Reshaping an antibody interface with thioredoxin

The starting design is an antibody Fv, made of a heavy chain (HC) and a light chain (LC), that sits across several loops and adjoining helices of a bacterial thioredoxin. Every structure and binding outcome here is a computational prediction rather than a measurement.

Target sequence: MASQDVLILDAKTFDLEITKKGGGPLLVDFWAEWCGPCRIMGPIVDKVAARFKGTARVGKVDVDENQALAARYAVVSIPTLLLFKDGQVVEHLVGTTTEENLVRLIEQHNS

Starting design: VH: EVQLVESGGGLVQPGGSLRLSCAASGFTFGDPDMHWVRQAPGKGLEWVASIYLLVDSTYYADSVKGRFTISADTSKNTAYLQMNSLRAEDTAVYYCARSEIIGDIIFVTPFYWGQGTLVTVSS VL: DIQMTQSPSSLSASVGDRVTITCRASQSVFIYLAWYQQKPGKAPKLLIYSADTLQSGVPSRFSGSRSGTDFTLTISSLQPEDFATYYCQQSLKFSWTFGQGTKVEIK

Predicted complex (target, then binder):
Amino acid sequence: MASQDVLILDAKTFDLEITKKGGGPLLVDFWAEWCGPCRIMGPIVDKVAARFKGTARVGKVDVDENQALAARYAVVSIPTLLLFKDGQVVEHLVGTTTEENLVRLIEQHNS
Amino acid sequence: EVQLVESGGGLVQPGGSLRLSCAASGFTFGDPDMHWVRQAPGKGLEWVASIYLLVDSTYYADSVKGRFTISADTSKNTAYLQMNSLRAEDTAVYYCARSEIIGDIIFVTPFYWGQGTLVTVSS
Amino acid sequence: DIQMTQSPSSLSASVGDRVTITCRASQSVFIYLAWYQQKPGKAPKLLIYSADTLQSGVPSRFSGSRSGTDFTLTISSLQPEDFATYYCQQSLKFSWTFGQGTKVEIK
């Protein structure tokens, strides 16, 4: 079951989140239903969202529903995780990664 | 050392049932993915079923959906394939397989394979 | 499902030859492609994952490459132990698909 702590983003809500002041870092998971590695990433992203509730944000973008948004950030493989700080990409991860790695990267930018 | 050992194969009549086991050892057991891949005599490899305990999900090839059930007992480090309503075309060597984590990357492709167990479905 | 079309289905070669096997995916699988070696009566053995990354313990004469949806396994100088059947496999979707296999035989 998807976590309540994860934002479901489309082009409109994504733009609102990356321009939000004082929200902390934003981790965005670009994914699709048919993508096996993406489905492994889901529970990991849920754990990260719960861990950083109140200090960082986590969202998901379905690339089948948001092709233009994926193209804007040159997402050419999935899963792709982008970490945003102050509207700028500060981390770019391709493939499935661990909770520990994501926690470390968020903490590096959560100041 | 990672080891996967299949058992439970044998001769069975069409319409019969078998339960295959895959015992895993040699790694720290988190909630690993486990997979079954089969190979009919003289033929190529065909994916059958997968269980992903991390996401509490199972997936099946269309050819076996509704007849086969994959499951796992993490306390025994063992995966199972319950095969019901067996058909002649299910005759194959059945391999179990498992993926790997390398560095910070989780790979969901078979890195480790068992030796296989033969299932023969014949009158 | 993603079809994996492997060619050739078989080839004959001599020790020392350069061998090239190709695999075409029916749609993009990004880098989620692996190559396996299988000898008669044995389980498949992983050679290459992520399209071009050599598995630990696999000799450097094996290499993989990608161009779009076309993938290539190359053996730079064939050795006696390399006579086997080779399979490509996509892991982008949960419904894994394998190529039909390429049997490499002694000439």

Numbering is sequential along each chain and follows no antibody scheme. Binder residues carry HC or LC, and all others belong to the target.

In CDR-H2, HC Y52, HC L54 and HC V55 rest on the helix bearing I40, P43 and I44. CDR-H3 runs along the loop from T96 to T98, and its HC D104 forms a salt bridge with R104. The light chain covers W34, G36, P37, R39 and the loop from V76 to I78. This is our first working design.

1. In CDR-L1, LC F30 lies against V76 and S77. True or false: with F to V at LC position 30, the binder no longer holds the target as well as the working design does? True, it is predicted to bind less well, so phenylalanine stays. The variant has no reliable pose from which to read contacts, but valine may be too short to reach this target loop.

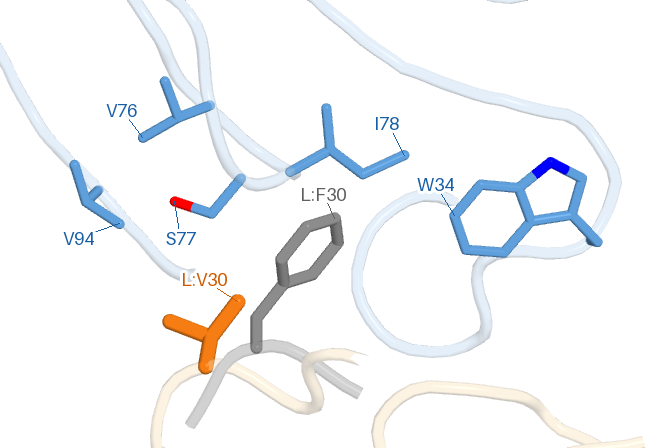
F to V at LC position 30, with the old side chain gray, the new one orange, and target residues including W34, V76 and S77 blue. Dashes in these pictures mark polar contacts in a single prediction; the description keeps to bonds found in a majority of the models.

2. HC I106, in CDR-H3, nestles against T96, T97 and T98, and its backbone hydrogen-bonds to that of T96. Would I to Y at HC position 106 be a step backward? Yes, predicted binding worsens, and we keep isoleucine. The variant's placement is uncertain. A long, rigid ring may fit poorly where the two backbones run so close.

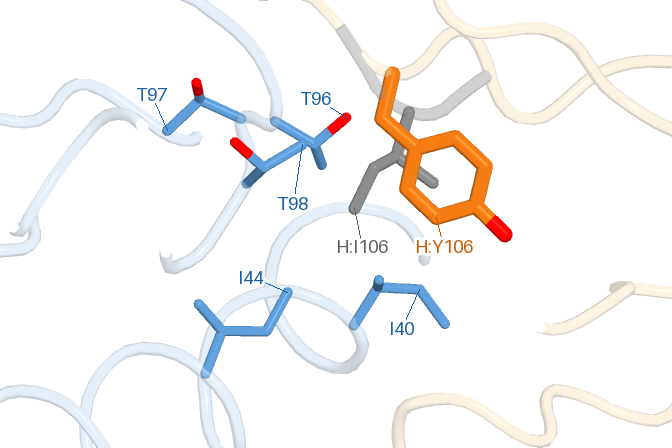
I to Y at HC position 106, with target I40, I44 and T96 to T98.

3. HC V108, also in CDR-H3, only grazes P37 and I40. Compare the variant carrying V to L at HC position 108 with the working design: which binds more tightly? The variant does, by a wide predicted margin, and it becomes the working design. Leucine presses against P37, I40 and T96. Elsewhere, LC L92 gains contact with C35, while HC D104 loses a backbone hydrogen bond to T98. The longer side chain probably fills a hydrophobic gap that valine leaves open.

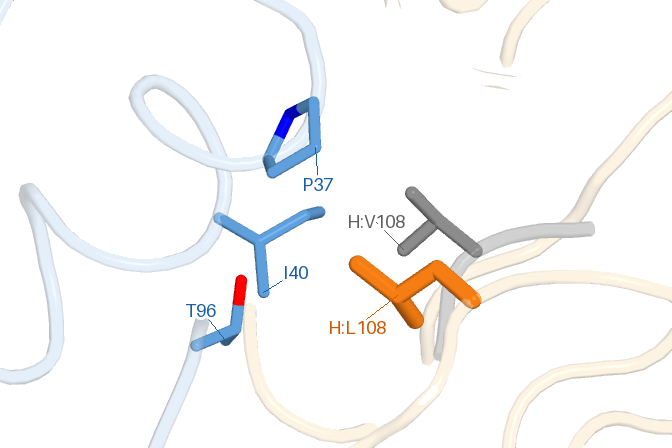
V to L at HC position 108, with target P37, I40 and T96.

4. LC S91, in CDR-L3, just brushes P37. Would you estimate that S to G at LC position 91 improves, impairs or maintains binding? It likely maintains it, as the predictions are about level, and serine stays. Glycine touches P37 just as lightly, which suggests that the serine hydroxyl adds little.

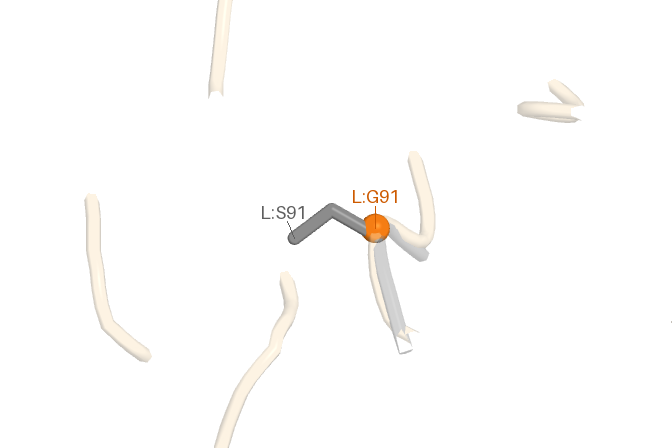
S to G at LC position 91, with no target residue near enough to draw.

5. HC I106 still lies along T96 to T98, bonded to the T96 backbone. True or false: I to H at HC position 106 leaves the binder weaker than the working design? True, computed binding is far weaker, and the replacement is dropped. No dependable pose emerges. Threonines offer methyl groups as well as hydroxyls, and a flat, polar ring probably meets them less snugly than isoleucine does.

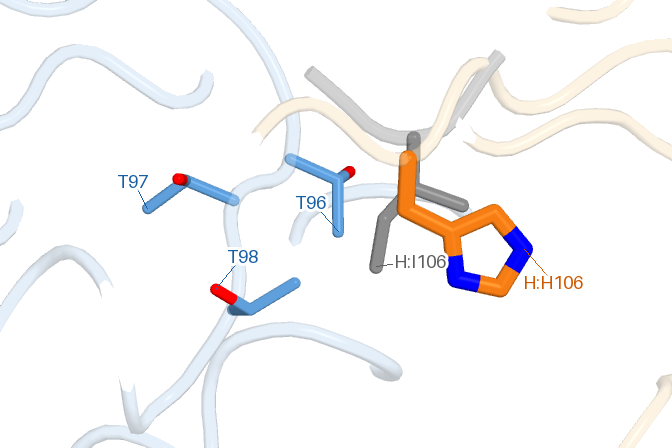
I to H at HC position 106, with the variant laid onto the earlier design's pose beside target T96, T97 and T98.

6. LC F94, in CDR-L3, covers G36, R39 and I40 in the working design. Would F to D at LC position 94 set the binder back? Yes, modelled binding falls sharply, so we retain phenylalanine. An aspartate near R39 might suggest a salt bridge, but the variant cannot be placed with confidence. Stripping away a broad nonpolar surface and partly burying a charge plausibly costs more than any pairing returns.

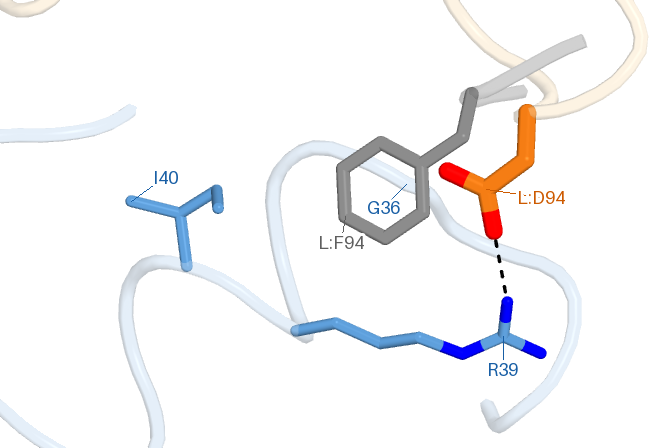
F to D at LC position 94, with target G36, R39 and I40.

7. Nearby, LC L92 leans on W34 and C35 and shares a backbone hydrogen bond with G36. Which binds more tightly, the variant with L to A at LC position 92 or the working design? The working design is predicted to be far tighter, and it stands. The variant's pose is unresolved. Alanine could in principle make the same backbone bond, so the loss probably comes from removing leucine's hydrophobic bulk.

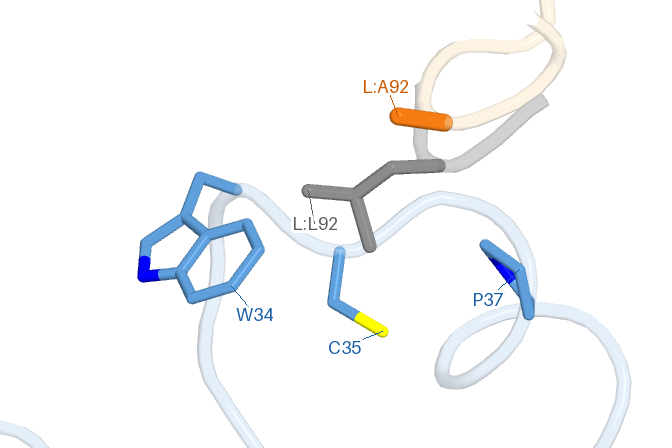
L to A at LC position 92, with target W34, C35 and P37.

8. HC Y52 rests on I40. Do you expect Y to F at HC position 52 to improve, impair or maintain binding? It is predicted to improve it, and this variant becomes the working design. The ring still rests on I40, while LC F94 loses its contacts with R39 and I40. The contacts alone do not explain the gain, though a ring without a hydroxyl may be easier to bury beside isoleucine.

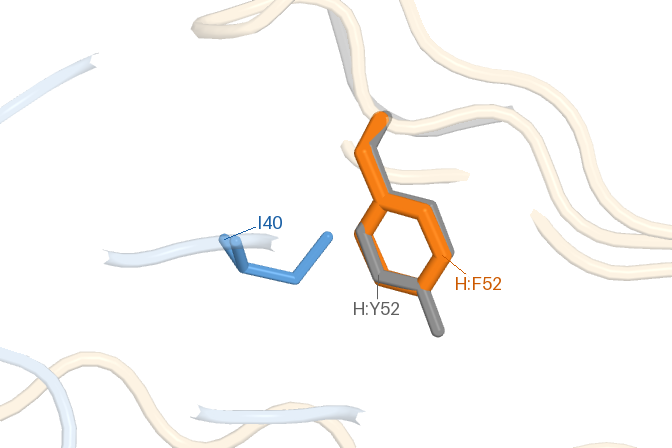
Y to F at HC position 52, with target I40.

9. Now HC F52 is the ring against I40. True or false: with F to W at HC position 52, the binder falls short of the working design? True, it is expected to bind less well, and phenylalanine is kept. The pose shifts, and tryptophan meets target W34 instead of I40. HC V55 loses I40 and I44, and HC I106 loses its backbone bond to T96. The double ring seems too large for the space a single ring occupies.

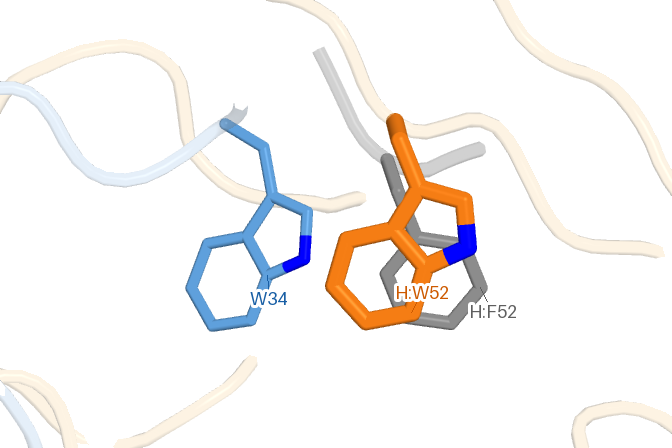
F to W at HC position 52, with the old binder laid onto the new pose beside target W34.

10. HC T109, in CDR-H3, makes no lasting contact with the target. Would T to N at HC position 109 be a step backward? No, the prediction is a step forward, and the working design takes on this replacement. Asparagine makes no consistent contact either, so the interface offers no direct explanation. It might influence the shape of the loop that presents HC I106 and HC L108.

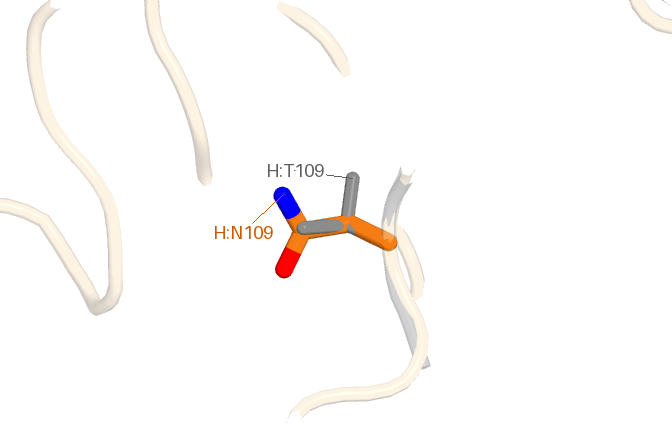
T to N at HC position 109, with no target residue near enough to draw.

11. HC I106 retains its backbone bond to T96 and its fit against T96 to T98. Set the variant with I to K at HC position 106 beside the working design: which holds the target more tightly? The working design, by a large computed margin, so isoleucine remains. As with tyrosine and histidine, no trustworthy pose appears. Together, these replacements suggest that the site suits a compact aliphatic side chain better than a ring or a charge.

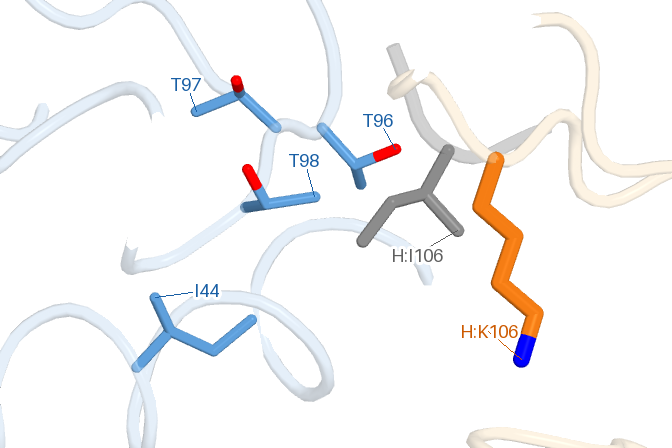
I to K at HC position 106, with target I44 and T96 to T98.

12. In the working design, HC L54 hydrogen-bonds through its backbone to K47. What is your estimate for L to F at HC position 54: is binding improved, impaired or maintained? Likely maintained, since the two are predicted to be about equal, and leucine stays. Phenylalanine settles against I40 and I44, and the K47 bond is no longer seen. One interaction may simply offset the other.

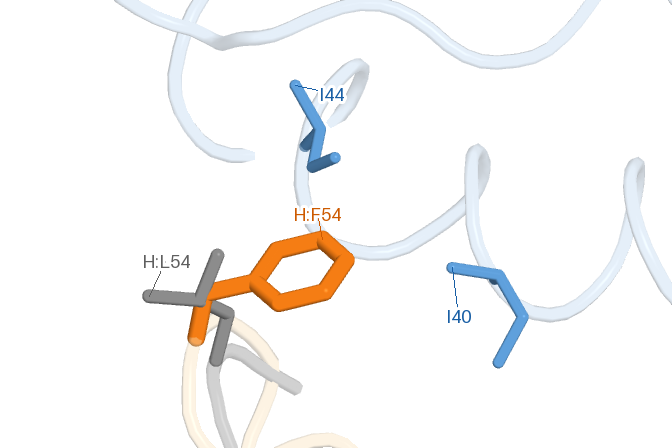
L to F at HC position 54, with target I40 and I44.

13. LC F30 now contacts W34 and I78 as well as V76 and S77. True or false: with F to L at LC position 30, the binder no longer matches the working design? False, it is predicted to bind about as well, though the replacement is not carried forward. Leucine only skims V76, S77 and I78, so the contacts do not account for the tie. Given the earlier loss with valine, albeit in a different background, reach may matter more here than an aromatic ring.

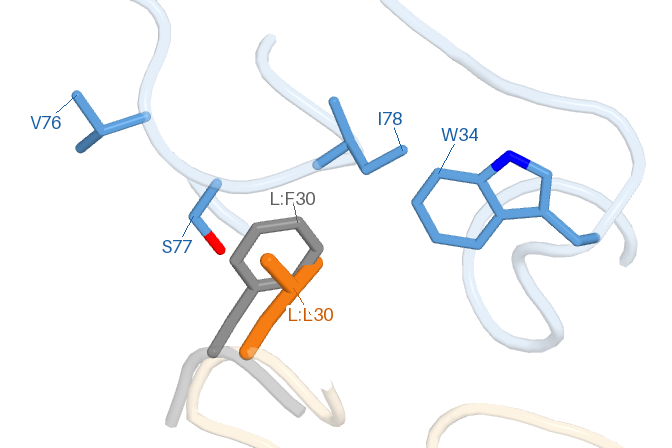
F to L at LC position 30, with target W34, V76, S77 and I78.

14. HC Y59, in CDR-H2, lies across R39 and I40. Would Y to H at HC position 59 lose ground? Yes, predicted binding worsens greatly, and tyrosine stays. Histidine keeps R39 but loses I40, and LC L92 parts from C35. The smaller, more polar ring probably cannot span both helix residues.

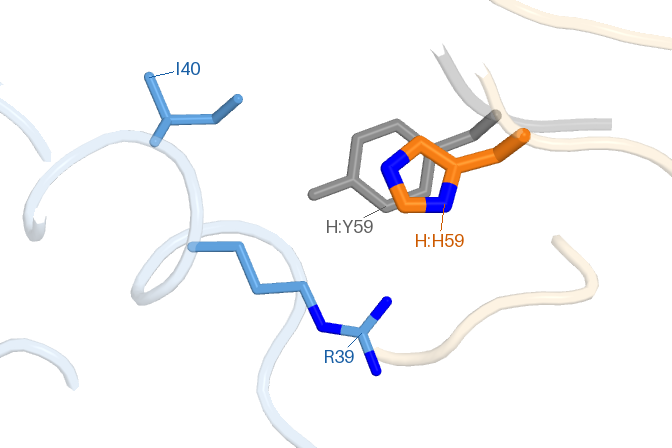
Y to H at HC position 59, with target R39 and I40.

The best design overall carries three replacements: V to L at HC position 108, Y to F at HC position 52, and T to N at HC position 109. It is predicted to bind far better than the starting design, and its interface is modelled with confidence.

Final design: VH: EVQLVESGGGLVQPGGSLRLSCAASGFTFGDPDMHWVRQAPGKGLEWVASIFLLVDSTYYADSVKGRFTISADTSKNTAYLQMNSLRAEDTAVYYCARSEIIGDIIFLNPFYWGQGTLVTVSS VL: DIQMTQSPSSLSASVGDRVTITCRASQSVFIYLAWYQQKPGKAPKLLIYSADTLQSGVPSRFSGSRSGTDFTLTISSLQPEDFATYYCQQSLKFSWTFGQGTKVEIK

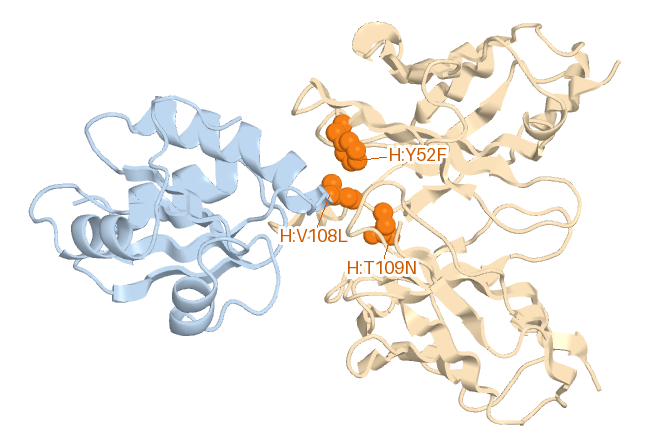
The whole final complex, with the target pale blue, the binder pale orange, and side chains that differ from the start as orange spheres.

So what does this target want from a binder? The predictions favor well-fitted nonpolar cover over P37 and I40, with leucine at HC 108, phenylalanine at HC 52 and tyrosine at HC 59. They favor isoleucine at HC 106 along the threonine loop, leucine at LC 92 against W34 and C35, and phenylalanine at LC 94 over G36. Asparagine at HC 109 appears to help indirectly. The salt bridge from HC D104 to R104 and the hydrogen bond from LC Y32 to the I78 backbone appear in both the starting and final designs, but no variant tests them.

There is some predicted latitude: phenylalanine or leucine serves at LC 30 and HC 54, and serine or glycine at LC 91. The predictions argue against shrinking LC 30 to valine or LC 92 to alanine, and against tryptophan at HC 52, histidine at HC 59, aspartate at LC 94, and tyrosine, histidine or lysine at HC 106.